Antibody Fv variants against human NOM1

The target, Nucleolar MIF4G domain-containing protein 1 (NOM1): KKHVKGLLNRLSEPNMASISGQLEELYMAHSRKDMNDTLTSALMGACVTASAMPSRLMMEHVLLVSILHHTVGIEVGAHFLEAVVRKFDAIYKYGSEGKECDNLFTVIAHLYNFHVVQSLLIFDILKKLIGTFTEKDIELILLMLKNVGFSLRKDDALSLKELITEAQTKASGAGSEFQDQTRIRFMLETMLALKNND

The starting Fv, with VH and VL each numbered sequentially: VH: QVQLVQSGAEVKKPGSSVKVSCKASGGTFDSYAMHWVRQAPGQGLEWIGRIIPIFIIANYNQKFKGRATITADKSTSTAYMELSSLRSEDTAVYYCARDRLYDGPPFDYWGQGTLVTVSS VL: QIQLTQSPSSLSASVGDRVTITCSASSSVIYMYWYQQKPGKAPKAWIFYASSLESGVPSRFSGSGSGTDYTLTISSLQPEDFATYYCQQYHRYPLTFGGGTKVEIK

Computed backbone of the complex, before any changes:
């Protein structure tokens, strides 16, 4: 466990191959269950913090998962995805004053970008957030679009157009109950830019 | 091993409703998706909708607009599909199927099927 | 909705024959999936991502294609391969299946 944490603390793009190789060797020397539990726990500890994690550092951690998912076995990504989803649901439902929710949402975005999950899951999540349409939901929508908007348009431009239509409809009905209409406007502008290839 | 066990066959009159259950065992339930697919006698497969229980996100085929309701009970690892305003053309075998939402085939495990017969 | 047209709807073949089934989508999809169904049984996942075989699927099966046109091929038909095969898209809601191709004993 301390060895895995040490490897993750040193992780960077230049040493990715070396670190993934050492983790593969540990998978050969220990049970798959023990390694999955240990790796997932260490990754969650590194990525799920009260402070915002630097975007590049987050991406490097998720890229490592994607590499091991493809080289060791799909159970690596599956175990990590389940932990991420469960933690996100808990934090989203009960709230958090830190950046844990944002960090977890960014992890999901990178799992999509690295082909661990598919676009329908991302659209499902975004549609749910548009339906509930709270100030927190708007910020999570913007965060997701920042990270995966271009990829979503490339994969399914029609579903993105439909999502934008739903958001426009919801925003037009959102009246004055929101304290900051500027974020709603920015969300719509961001969506229109993605639709128009900007 | 993952197993999906569905409720038994039902005979219903037109205009009534049916609720089919699908109990999962041997694997993850609430963070995977559960789909409902039907197959009329001698015909192909038709997707009804899906639910992701942990997020309580459901999506439906528009063909079943307002008639289909898919729910899940995480405490019993059971998904449900209710179809209202039944018609004779709703006679079919109804399947549940698990979707792990990550890399690989969707619909990796299927229930045994539930025959719903709608007749006067 | 993306409609999938399978051809042929049925075929008769002998053990050892090469069998090809096609699936044409009404608009481009990223991935095509295939299922095998035997009478009275639920479908089984067979081919995913257009060409990848599910665990336990014999190597005589193959899949190919991209965009709108996909194929499933059995290089040398065996007795256990007589079944109905369905293509399926997972690209856009509603998820849709092809009409099926029934492979029967000649």

Binding was never measured, and every structure and outcome described here came from a model that predicts structures.

1. VL Y90N left the Fv about as likely to bind, by the model, as the starting design, which remained the baseline. The tyrosine in CDR-L3 had rested against NOM1's Q118 and L120, whereas asparagine made a hydrogen bond to Q118. The new polar contact may have offset the lost packing.

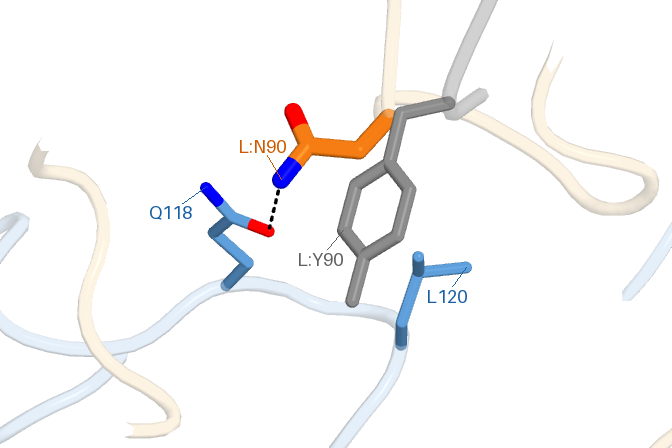
VL Y90N beside NOM1 Q118 and L120, with the old side chain in gray, the new one in orange and target residues in blue. Throughout, dashed lines are the polar contacts of just the one model drawn; a bond that most other predictions lack is treated as absent in the text.

2. VH F55I made little difference to the predicted chance of binding and was not kept. The CDR-H2 phenylalanine had covered a hydrophobic patch formed by NOM1's V85, F88 and I125. The smaller isoleucine reached only I125, though its backbone still bonded to the target's K128. VH S31 picked up the contact with V85, perhaps compensating in part.

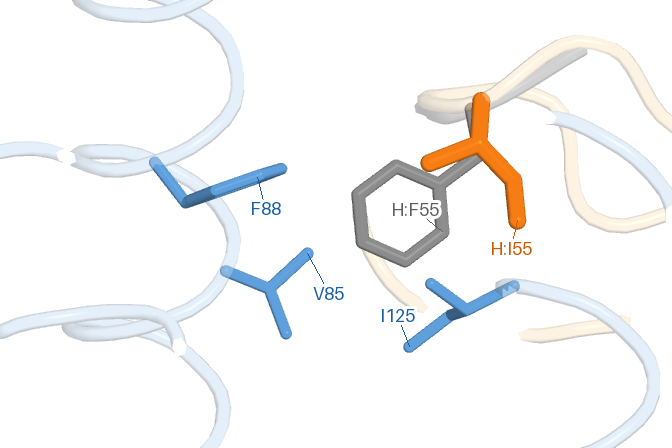
VH F55I with NOM1 V85, F88 and I125.

3. VH P105S made the design more likely to bind, by the model, and entered the baseline. Neither residue at this CDR-H3 position touched NOM1 consistently, so the contacts did not explain the gain. Proline restricts the backbone, and serine may have let the loop settle differently.

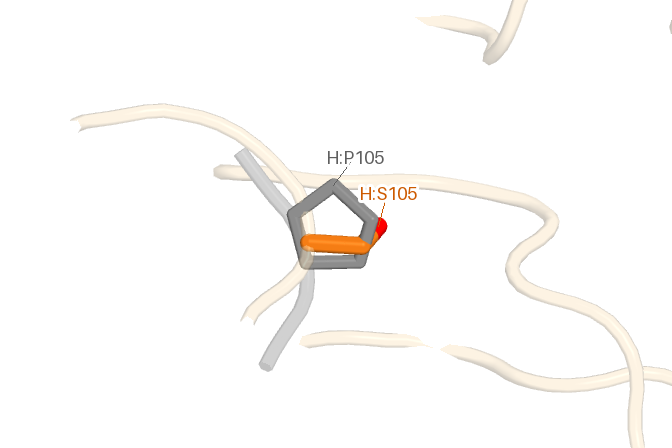
VH P105S, with no target residue near enough to be drawn.

4. VL I30F lowered the modelled likelihood of binding, so the baseline stood. In CDR-L1, both isoleucine and phenylalanine lay against NOM1's D155. Other contacts shifted in both directions, with VH I56 losing its backbone hydrogen bond to the target's K128. A large ring with no polar group may have been a poor neighbour for aspartate.

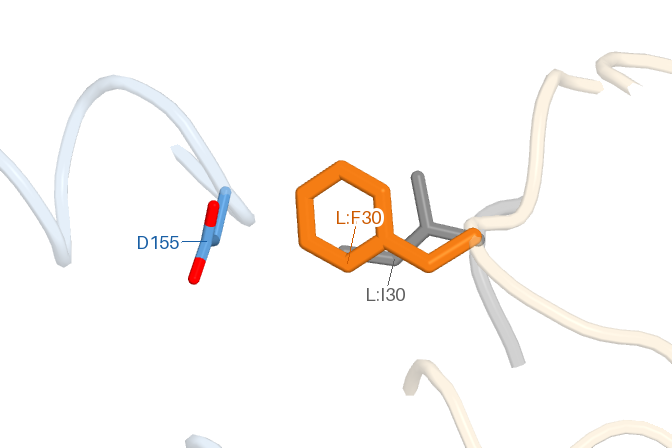
VL I30F next to NOM1 D155.

5. VL I30Y came out level with the baseline in predicted binding and was set aside. Tyrosine leaned on NOM1's D155 as isoleucine had, without forming a hydrogen bond. Its hydroxyl may have made it easier to accommodate beside a charge than phenylalanine.

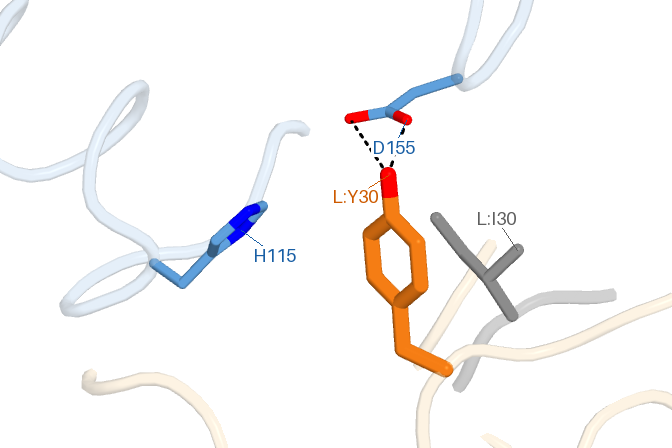
VL I30Y with NOM1 H115 and D155.

6. With VL I30H, the model judged binding more likely, and the replacement was carried forward. Where isoleucine had only touched NOM1's D155, histidine hydrogen-bonded to it, a plausible source of the gain. Packing also appeared between VH S31, Y32 and I52 and the target's R86, E82 and D124, respectively.

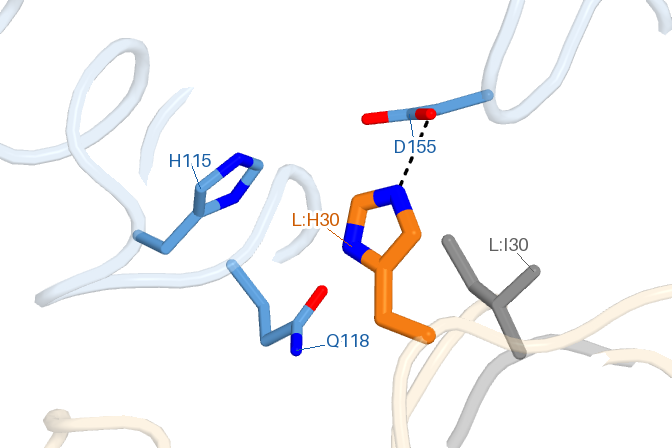
VL I30H with NOM1 H115, Q118 and D155.

7. VH D103G and VL Y93T together made binding far less likely in the prediction, and both were dropped. In the baseline, the CDR-H3 aspartate had bonded to NOM1's Q118 and paired backbone to backbone with V116. The CDR-L3 tyrosine had packed against the target's L120 and D124 and hydrogen-bonded to the latter. The model could not place the variant reliably. Glycine may have loosened its loop, and threonine may have fallen short of tyrosine's partners, but their effects could not be separated.

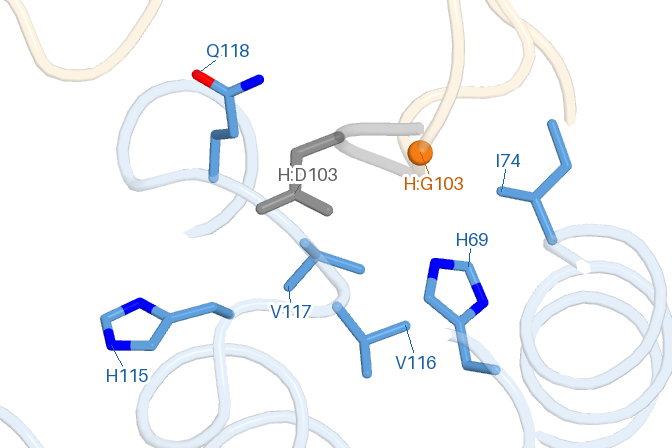
VH D103G with NOM1 H69, I74 and H115 through Q118.

8. VH N59E with VH D103T was less likely to bind, by the model, and the baseline held. The CDR-H2 asparagine had hydrogen-bonded to NOM1's D124 and K127. Glutamate formed a salt bridge with K127 but also brought a negative charge close to D124. Threonine gave up aspartate's bonds to the target's V116 and Q118 for packing against A78 and L81. Charge repulsion, the lost bonds or both could have been responsible.

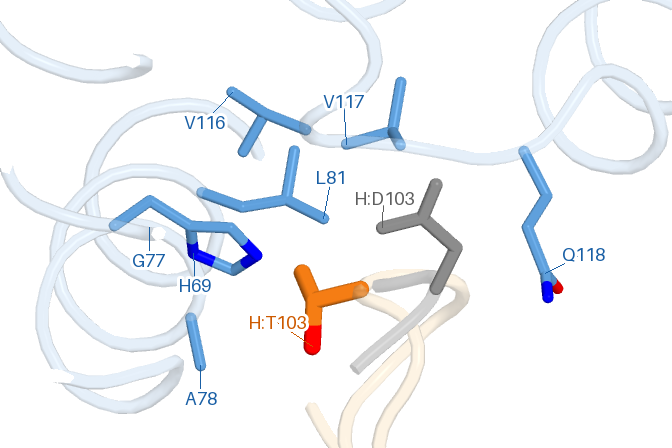
VH D103T among NOM1 residues including A78, L81, V116 and Q118.

9. VH R50N, VH L101I and VL R92K sharply reduced the predicted likelihood of binding, and none was kept. Beforehand, VH R50 in CDR-H2 had formed a salt bridge with NOM1's D124, and VH L101 in CDR-H3 had grazed L81, V117 and L121. VL R92 in CDR-L3 had bonded to the backbone of the target's D155 and lain against D156. The variant had no dependable docking arrangement, so there were no new contacts from which to assign blame.

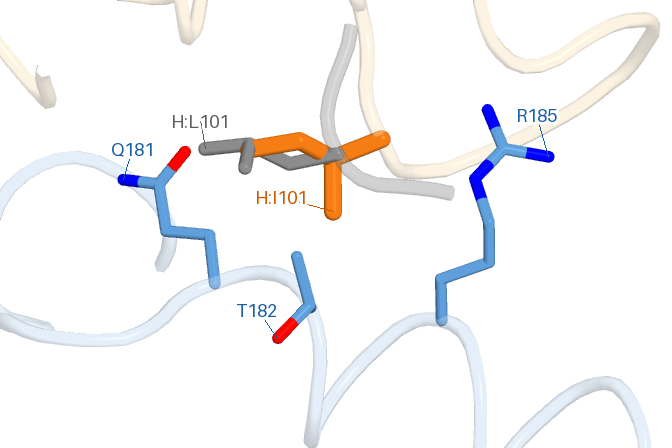
VH L101I with NOM1 Q181, T182 and R185, the old binder overlaid on the new pose.

10. VH I56D, VH D103S and VL F48Y raised the modelled chance of binding, and all three joined the baseline. At VH 56 in CDR-H2, isoleucine had made no lasting contact, while aspartate brushed NOM1's K128, possibly adding some charge attraction. Serine at VH 103 kept only a light touch on the target's V116, without aspartate's hydrogen bonds. At VL 48 in the framework, both rings sat against NOM1's I74. These contacts did not clearly explain the gain, but the result showed that VH 103 did not have to be aspartate.

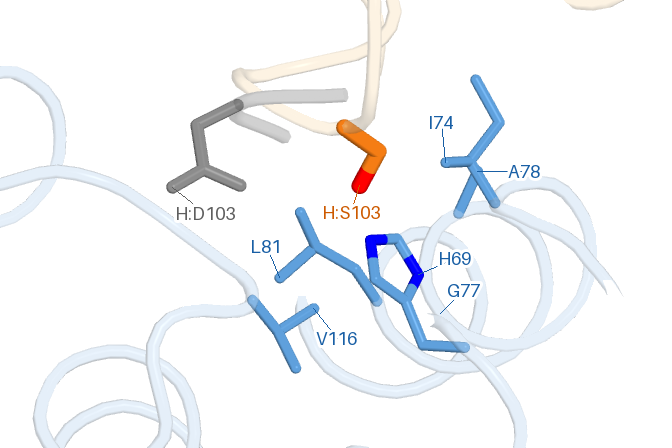
VH D103S near NOM1 H69, I74, A78, L81 and V116, the old binder overlaid on the new pose.

11. VH R50T, VH D56I and VH S103D left the design far less likely to bind, by the model, and were discarded. The baseline residues had provided a salt bridge to NOM1's D124 and glancing contacts with K128 and V116, respectively, whereas the variant's placement was too uncertain to interpret. Two replacements merely restored residues from earlier baselines, which cast suspicion on VH R50T, although it was never tried alone.

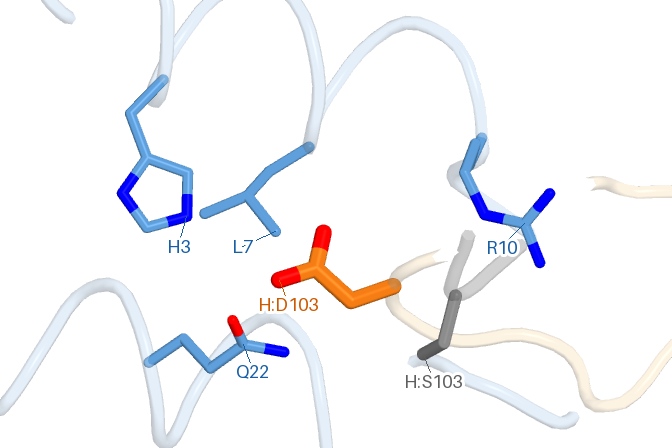
VH S103D with NOM1 H3, L7, R10 and Q22, the old binder overlaid on the new pose.

12. After VH T28Y, VH Y102K and VL H30N, predicted binding was essentially unchanged, and the baseline stayed. Tyrosine in CDR-H1 kept threonine's packing against NOM1's E82 but not its hydrogen bond, and asparagine lost histidine's bond to D155. In CDR-H3, VH Y102 had only skimmed the target's V116 and V117, whereas lysine lay along H69, I74 and A78. The added packing may have balanced the lost polar contacts.

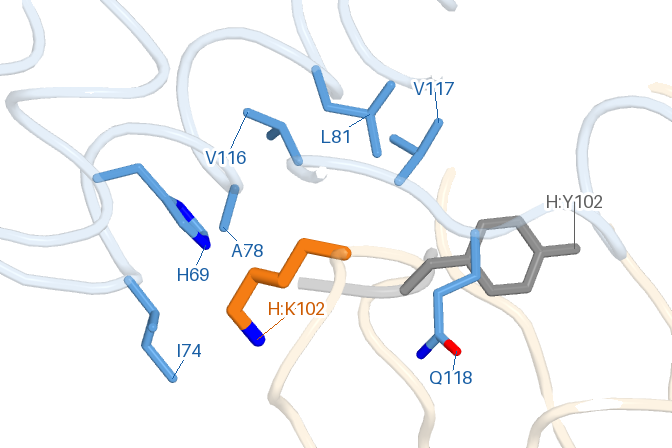
VH Y102K among NOM1 residues including H69, I74, A78, V116 and V117.

13. VH S103N was about as likely to bind as the baseline, by the model, and was not adopted. Serine had scarcely reached NOM1's V116, while asparagine packed along H115 through Q118, with hydrogen bonds to Q118 and the backbone of that stretch. The contacts did not reveal why this brought no benefit, though burying a polar group does cost it its bonds to water.

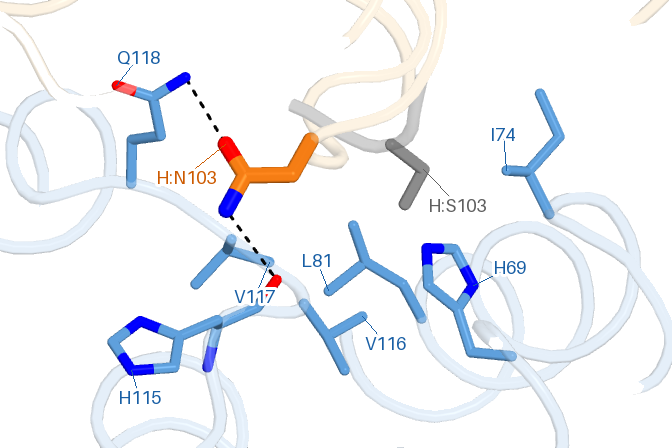
VH S103N with NOM1 H69, I74, L81 and H115 through Q118.

14. VH R50W, VH Y102V and VL H91V made binding slightly more likely in the model and were retained. Valine at VH 102 nestled among NOM1's H69, G77, A78, L81 and V116, a largely nonpolar site that may have suited it better than the bulky tyrosine. Tryptophan traded arginine's salt bridge with the target's D124 for a faint contact, so that bridge was dispensable here. In CDR-L3, valine lost histidine's bond to the backbone of NOM1's D155 and just reached Q118 and L120. The small gain could be credited only to the set.

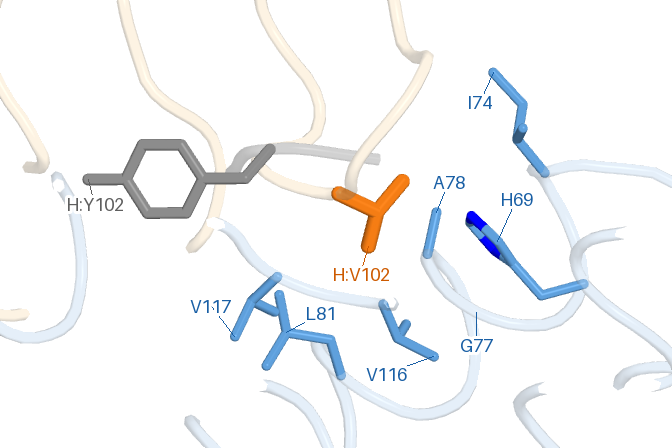
VH Y102V with NOM1 H69, I74, G77, A78, L81, V116 and V117.

The best design came from trial 14 and carried VH R50W, I56D, Y102V, D103S and P105S with VL I30H, F48Y and H91V. By the model, it was far more likely to bind than the start, and its interface was predicted with confidence.

Its sequence: VH: QVQLVQSGAEVKKPGSSVKVSCKASGGTFDSYAMHWVRQAPGQGLEWIGWIIPIFDIANYNQKFKGRATITADKSTSTAYMELSSLRSEDTAVYYCARDRLVSGSPFDYWGQGTLVTVSS VL: QIQLTQSPSSLSASVGDRVTITCSASSSVHYMYWYQQKPGKAPKAWIYYASSLESGVPSRFSGSGSGTDYTLTISSLQPEDFATYYCQQYVRYPLTFGGGTKVEIK

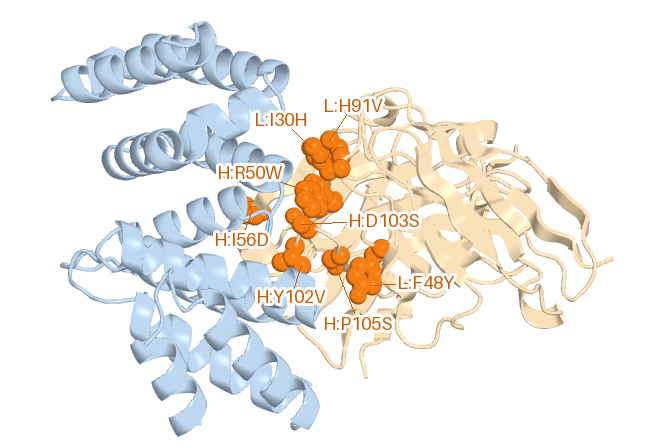
The final complex, with NOM1 in pale blue, the Fv in pale orange and side chains that differ from the start as orange spheres.

Against NOM1, the predictions favored hydrophobic packing bordered by polar partners. Nonpolar VH I54, F55 and I57 covered the target's V85, F88 and I125, with isoleucine also tolerated at VH 55. In CDR-H3, the best combination had a compact valine at VH 102, serine at VH 103 bonding to the target's backbone, and serine instead of proline at VH 105. Tyrosines at VL 48 and 49 met NOM1's I74, and those at VL 90 and 93 met L120.

Around this core, VH N59 and VL Y93 hydrogen-bonded to the target's D124, and VH T28 to E82. VH D30 and VL R92 supplied opposite charges for NOM1's R86 and D156. Histidine was favored at VL 30, although its bond to D155 did not persist in the final design.

The predictions argued against phenylalanine at VL 30. More tentatively, because these replacements came in groups, they also disfavored an acid at VH 59, glycine or threonine at VH 103, threonine at VL 93, and small polar side chains at VH 50, where the bulkier arginine and tryptophan were both accommodated.